Reading a binder against an anti-anti-sigma factor, one mutant at a time

The surface that the binder covers is a patch of helices with a loop running through it. Greasy side chains lie at its center, and lysines, an arginine and an aspartate are spread around them. The target is an anti-anti-sigma factor from an Acidobacteriota bacterium, a member of a family that helps control which genes bacteria switch on. The binder is a small protein of 69 residues. Structures and binding verdicts alike are computed here, never measured: each verdict rests on how good the modelled interface is predicted to be.

Target sequence: MIEKQIADGVITLTVKQDVVATAGVQLKSELMAIIVDDYDQYILDFDQVNSIDSSGVGVLIAAQNDLGRRGNKLKVTNVSAPIHKMFRIMRLDKHFDIEPK
Starting binder sequence: SGELMKKLRKILRKAKKIGSDEAVSLAEYLIDEYANSDDDEEMKQLVSKIATDLEKLIKILEEADDDDD

On the target, Ile61, Met86, Ile89, Met90 and Leu92 supply most of the greasy surface. Lys28, Arg91 and Lys94 bring positive charge, while Asp53 brings negative charge beside Ser54 and Ser55. The binder meets this patch with its second and third helices and the loop between them. Tyr29 sits centrally on helix 2, with Glu22 and Glu33 on either side of it along the helix. Met43, Leu46 and Ile50 line helix 3. The starting design is the first parent, and a mutant replaces the parent only if it is predicted to be better.

Problem: Two substitutions arrive together, Tyr29Asn on helix 2 and Ile50Arg on helix 3. Can a small polar side chain and a long charged one serve at these places?

Solution: The pair is predicted to weaken binding greatly, and the parent stays. Tyr29 touches the target's Ile61, Met90, Leu92 and His95 and hydrogen-bonds to the backbone of Met90, Arg91 and Leu92; Ile50 rests against Met90. The mutant has no reliable modelled placement, so no new contacts can be read. Losing greasy surface at both positions probably hurts, but the shares cannot be separated.

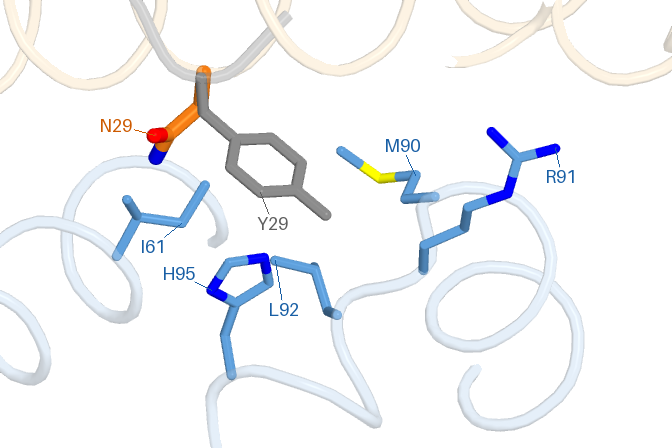
Tyr29Asn laid onto the parent's pose, with the old side chain gray, the new one orange and the target's Ile61, Met90, Arg91, Leu92 and His95 blue. Dashes in these pictures mark polar contacts in a single prediction; the text counts only contacts that most of the models share.

Problem: Now Tyr29Trp stands alone. Does a larger aromatic side chain suit the same spot?

Solution: This substitution is computed to be strongly unfavorable, so the parent is unchanged. Tyrosine's contacts are those just described, and for tryptophan the model settles on no trustworthy arrangement. Tryptophan is bulkier, and it may not fit among the parent's other side chains.

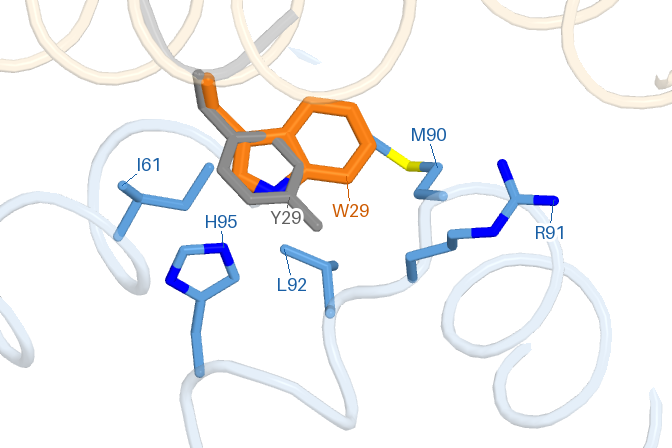
Tyr29Trp beside the target's Ile61, Met90, Arg91, Leu92 and His95.

Problem: Helix 3 receives Met43Asp + Leu46Trp. What follows when one greasy residue becomes an acid and its neighbor becomes a large aromatic?

Solution: A large predicted loss follows, and the parent is kept. Met43 touches the target's Met90, while Leu46 reaches Met86, Ile89 and Met90. The mutant's position on the target cannot be modelled with confidence. A charged aspartate is likely a poor partner for Met90, though the added bulk at 46 could equally be to blame.

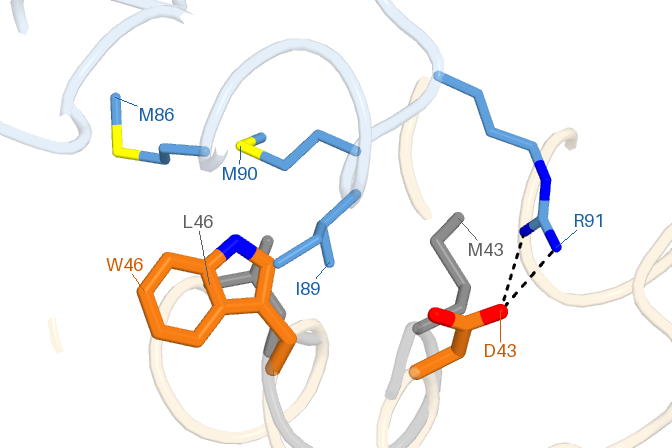
Met43Asp and Leu46Trp near the target's Met86, Ile89, Met90 and Arg91.

Problem: Consider Glu42Asp + Asp53Pro, both on helix 3. One shortens an acid; the other puts proline into a helix. Is the interface still sound?

Solution: The combination is expected to reduce affinity severely, and it is not carried forward. In the parent, Glu42 lies against the target's Ile89 and the binder's Asp53 hydrogen-bonds to the target's Ser54. No dependable pose comes back for the mutant. Proline commonly disrupts helices, which makes it the likelier culprit, but this trial alone cannot show it.

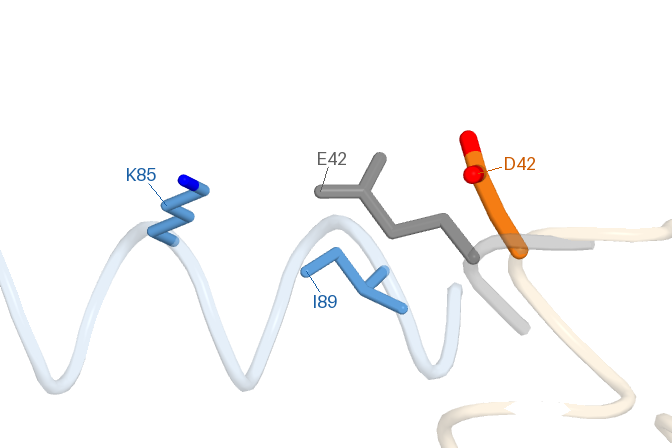
Glu42Asp laid onto the parent's pose, with the target's Lys85 and Ile89.

Problem: Helix 2 takes Tyr29Thr + Glu33Tyr. Can the aromatic ring be given up at 29 if another appears at 33?

Solution: Binding is predicted to weaken drastically, so the parent remains. Tyr29 holds its central greasy contacts and backbone hydrogen bonds, and Glu33 forms a salt bridge with the target's Lys94. The mutant cannot be placed convincingly. Tyrosine at 33 has no negative charge to offer Lys94, a plausible part of the loss, but threonine at 29 changes too.

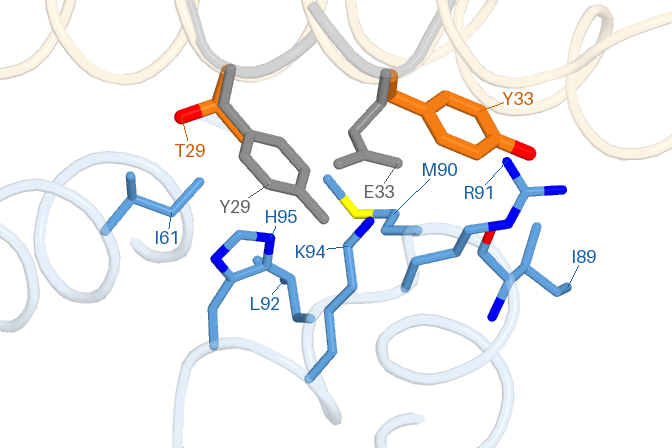
Tyr29Thr and Glu33Tyr laid onto the parent's pose, among the target's Ile61, Ile89, Met90, Arg91, Leu92, Lys94 and His95.

Problem: Glu22Gln nearly keeps the side chain's size but removes its charge. Does the charge matter here on helix 2?

Solution: The substitution is computed to be unfavorable, by a clear but not extreme margin, and is set aside. Glu22 forms a salt bridge with the target's Lys28 and touches Gly58 and Val59. Gln22 keeps only the last two. The binder's Asp21 now pairs with Lys28, yet Leu46 loses Met86 and Asp53 loses its hydrogen bond to Ser54. The lost charge at 22 probably matters, and Asp21 does not make up for it.

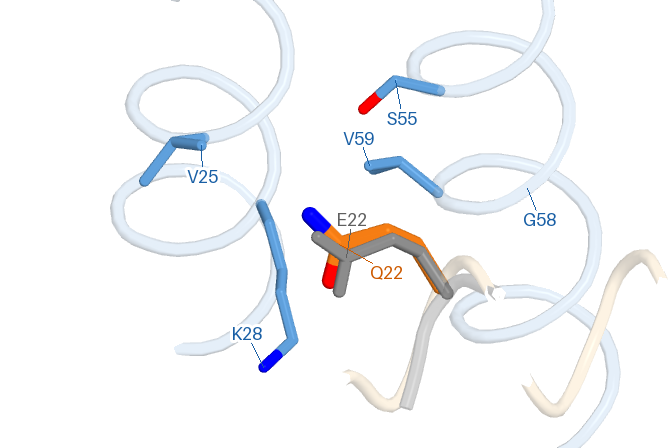
Glu22Gln near the target's Val25, Lys28, Ser55, Gly58 and Val59.

Problem: The next mutant carries Glu22Phe + Ile50Val. Would an aromatic ring do better at 22 while 50 becomes slightly smaller?

Solution: There is a very large predicted loss, and the parent holds. Glu22's salt bridge to Lys28 and Ile50's contact with Met90 are the parent's assets, and the mutant gives no credible pose to compare them with. Phenylalanine cannot form that salt bridge, a likely factor, although the change at 50 is not tested separately.

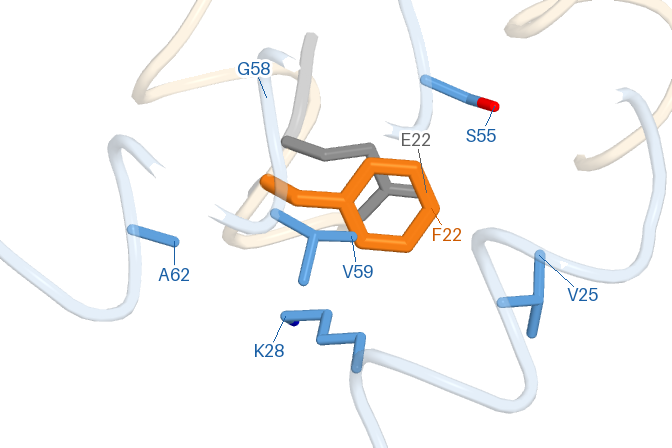
Glu22Phe near the target's Val25, Lys28, Ser55, Gly58, Val59 and Ala62.

Problem: Glu42Tyr is made alone on helix 3. Is a large ring welcome where an acid touches Ile89?

Solution: It is predicted to weaken binding heavily, and Glu42 stays. The acid's one listed contact is with the target's Ile89; with tyrosine, the model no longer finds a reliable pose. Size may be the difficulty, as tyrosine is much bulkier.

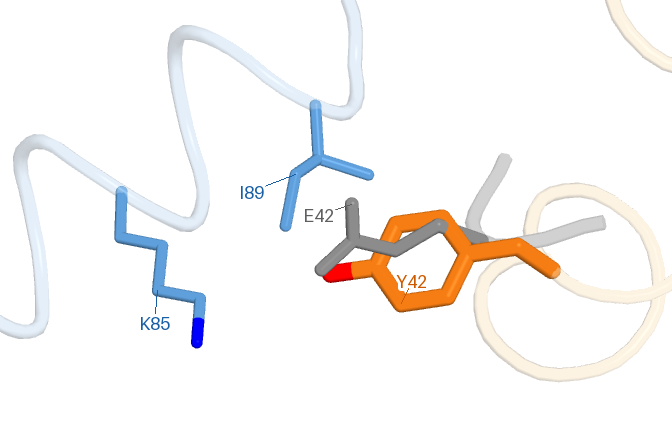
Glu42Tyr near the target's Lys85 and Ile89.

Problem: Tyr29Trp returns, now joined by Leu46Met. Does a more flexible neighbor on helix 3 change the answer for tryptophan?

Solution: The pair is expected to leave affinity about where it was, so the parent is retained. Trp29 touches the target's Ile61, Arg91, Leu92 and His95 and hydrogen-bonds to the backbone of Met90 only. Met46 keeps Met86 and Ile89 but gives up Met90. Since tryptophan alone fails in this same parent, methionine at 46 appears to make room for it.

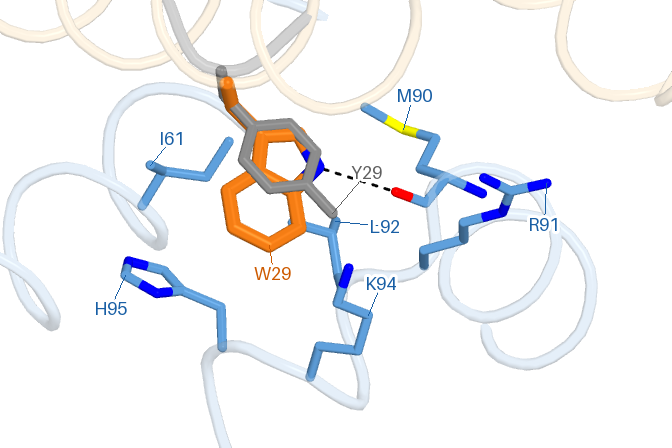
Tyr29Trp, from the pair with Leu46Met, among the target's Ile61, Met90, Arg91, Leu92, Lys94 and His95.

Problem: Two helix 2 residues at the margin of the interface change, Asp21Lys + Leu30Phe. Can edge positions take a reversed charge and a bigger ring?

Solution: Together they are computed to be highly unfavorable, and neither is kept. Asp21 only grazes the target's Lys28, and Leu30 only grazes Met90. The mutant has no secure modelled position. Lysine at 21 may repel Lys28, but phenylalanine's part is unknown.

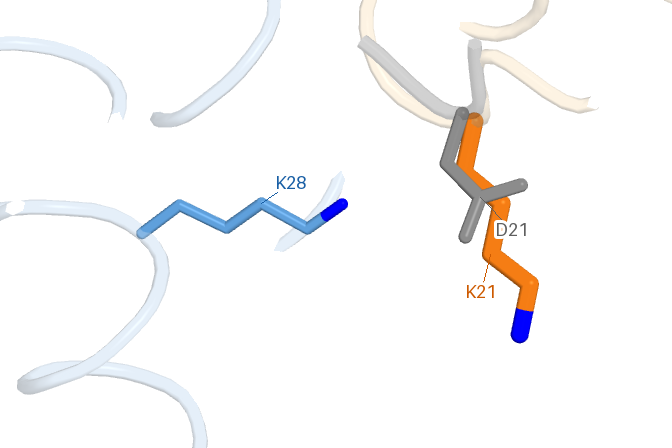
Asp21Lys near the target's Lys28.

Problem: Ser25Ala trims a hydroxyl from helix 2, while Leu57Lys puts a positive charge near the end of helix 3. Is this a useful pair?

Solution: Yes, it is predicted to strengthen binding, and both substitutions enter the parent. Ala25 keeps Ser25's contacts with the target's Ile61 and Ala62. Leu57 has no steady contact, whereas Lys57 touches Asp53 and Ser55 and forms a salt bridge with Asp53. The binder's own Asp53 also gains contact with Ser54 and a hydrogen bond to its backbone. The new charge pairing is a likely source of the gain, though alanine's share is not isolated.

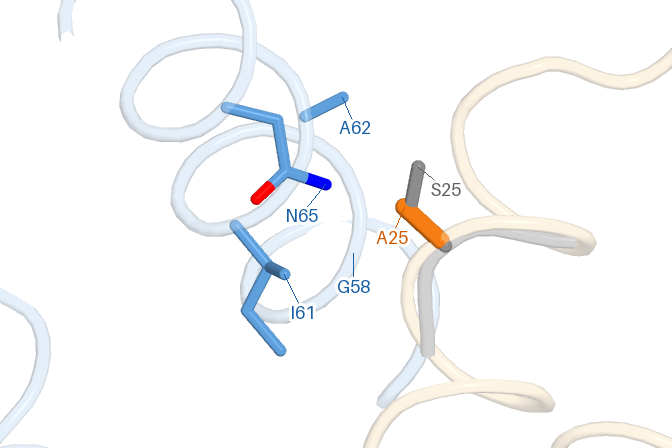
Ser25Ala near the target's Gly58, Ile61, Ala62 and Asn65.

Problem: On this new parent, Glu42Trp + Lys57Arg is made. Does arginine replace lysine well, and does tryptophan fit at 42?

Solution: The mutant is expected to have far lower affinity, and the parent stands. Glu42 touches Ile89 and Lys57 pairs with the target's Asp53, but the mutant's pose is too uncertain to read. Arginine keeps the positive charge, so the bulky ring at 42 is the stronger suspect, in line with Glu42Tyr.

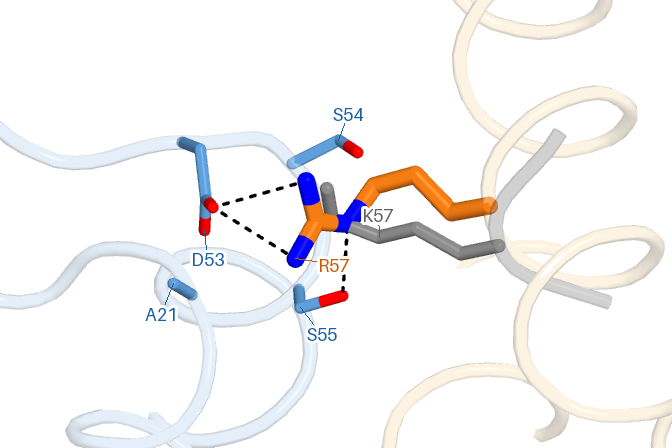
Lys57Arg near the target's Ala21, Asp53, Ser54 and Ser55.

Problem: Glu42Asp now appears by itself. Is a shorter acid acceptable?

Solution: It is computed to be neither favorable nor unfavorable to any real degree, so Glu42 is retained. Asp42 still touches Ile89. Elsewhere, Ala25 loses Ile61 and Glu33 loses a salt bridge with Arg91. Keeping both the charge and a modest size probably explains the tolerance.

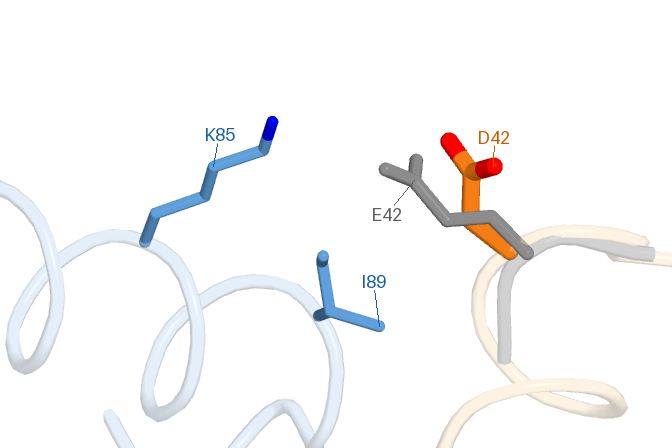
Glu42Asp near the target's Lys85 and Ile89.

Problem: Tyr29Trp + Leu46Met is made again, this time with Ala25 and Lys57 in place. Does the new setting alter its value?

Solution: The same pair now brings a predicted gain, and both substitutions are carried forward. Tyr29 touches Ile61, Met90 and Leu92 and hydrogen-bonds to the backbone of Met90, Arg91 and Leu92. Trp29 touches Ile61, Leu92 and His95, with only the Met90 backbone bond left. Met46 again drops Met90, while Glu33 gains a salt bridge with Lys94. That added charge pairing may help, but the contacts do not fully explain why the setting matters.

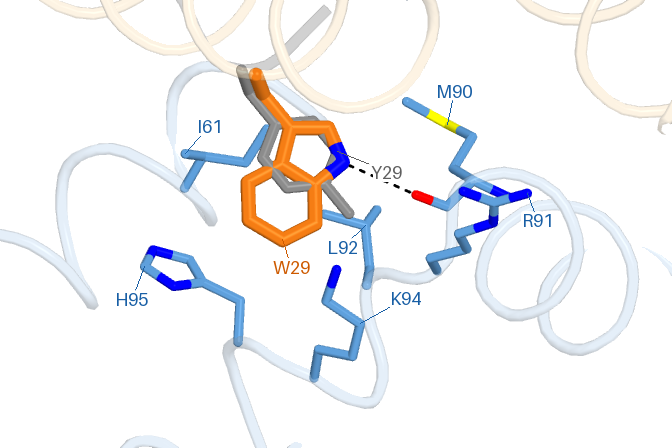
Tyr29Trp, from the pair with Leu46Met, near the target's Ile61, Met90, Arg91, Leu92, Lys94 and His95.

Problem: Met43Leu exchanges one greasy side chain for another on helix 3. Can so mild a change matter?

Solution: It is predicted to strengthen binding, and Leu43 joins the parent. Met43 touches the target's Met90; Leu43 touches Arg91 instead. One contact simply replaces another, so the contact list does not account for the improvement.

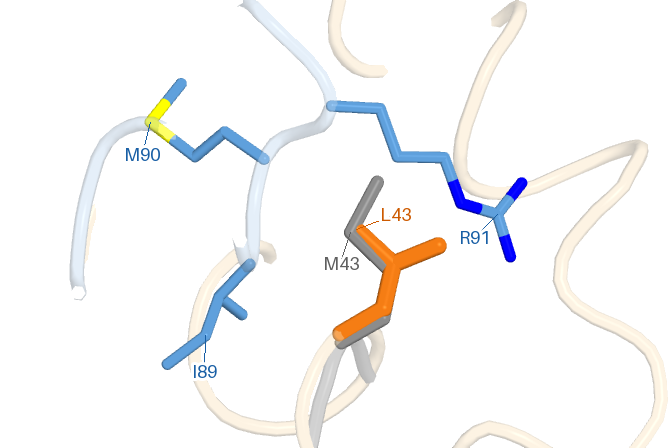
Met43Leu near the target's Ile89, Met90 and Arg91.

Problem: Lys57Leu puts the starting residue back at 57. Is the lysine still needed?

Solution: Affinity is expected to be reduced, plainly though not drastically, and Lys57 stays. Lysine's contact and salt bridge with the target's Asp53 disappear, and Leu57 only brushes Ser55. The binder's Asp53 also loses its contact with Ser54 and its hydrogen bonds to that residue's side chain and backbone. Leucine has no charge to pair with Asp53, which likely explains much of the loss.

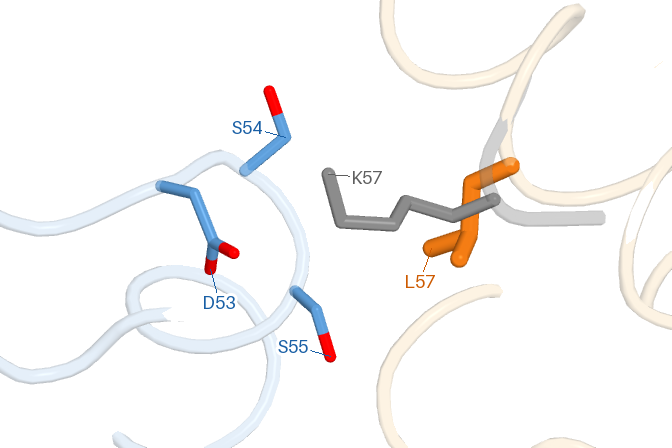
Lys57Leu near the target's Asp53, Ser54 and Ser55.

The last parent is thus the best design overall. It differs from the start by Ser25Ala, Tyr29Trp, Met43Leu, Leu46Met and Leu57Lys, and is predicted to bind far better, with a confidently modelled interface.

Final binder sequence: SGELMKKLRKILRKAKKIGSDEAVALAEWLIDEYANSDDDEELKQMVSKIATDLEKKIKILEEADDDDD

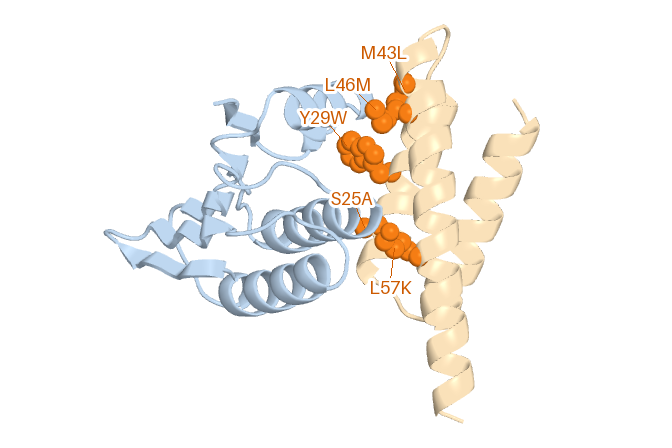
The whole final complex, with the target pale blue, the binder pale orange and the side chains that differ from the start shown as orange spheres.

What does this target want from a binder? The predictions favor acids facing its lysines and arginine: Glu22 for Lys28, where glutamine is worse, and Glu33 for Lys94 and Arg91, though 33 is tested only within a pair. They favor a large aromatic at 29, with tryptophan depending on its surroundings: it fails alone in the starting design, but does well beside Met46 once Ala25 and Lys57 are present. Leucine is preferred at 43. Position 42 accepts either short acid, while tyrosine there is strongly disfavored and tryptophan fails in a pair. Lysine at 57 answers the target's Asp53 better than leucine does; arginine remains unresolved. Small Ala25 is compatible with the best design, but its own effect is unknown. Ile50 and the binder's Asp53 make useful-looking contacts, yet their replacements were tried only in combinations. The advice, then, is to match the charges around the rim, keep the center greasy and aromatic, and avoid bulky rings at 42.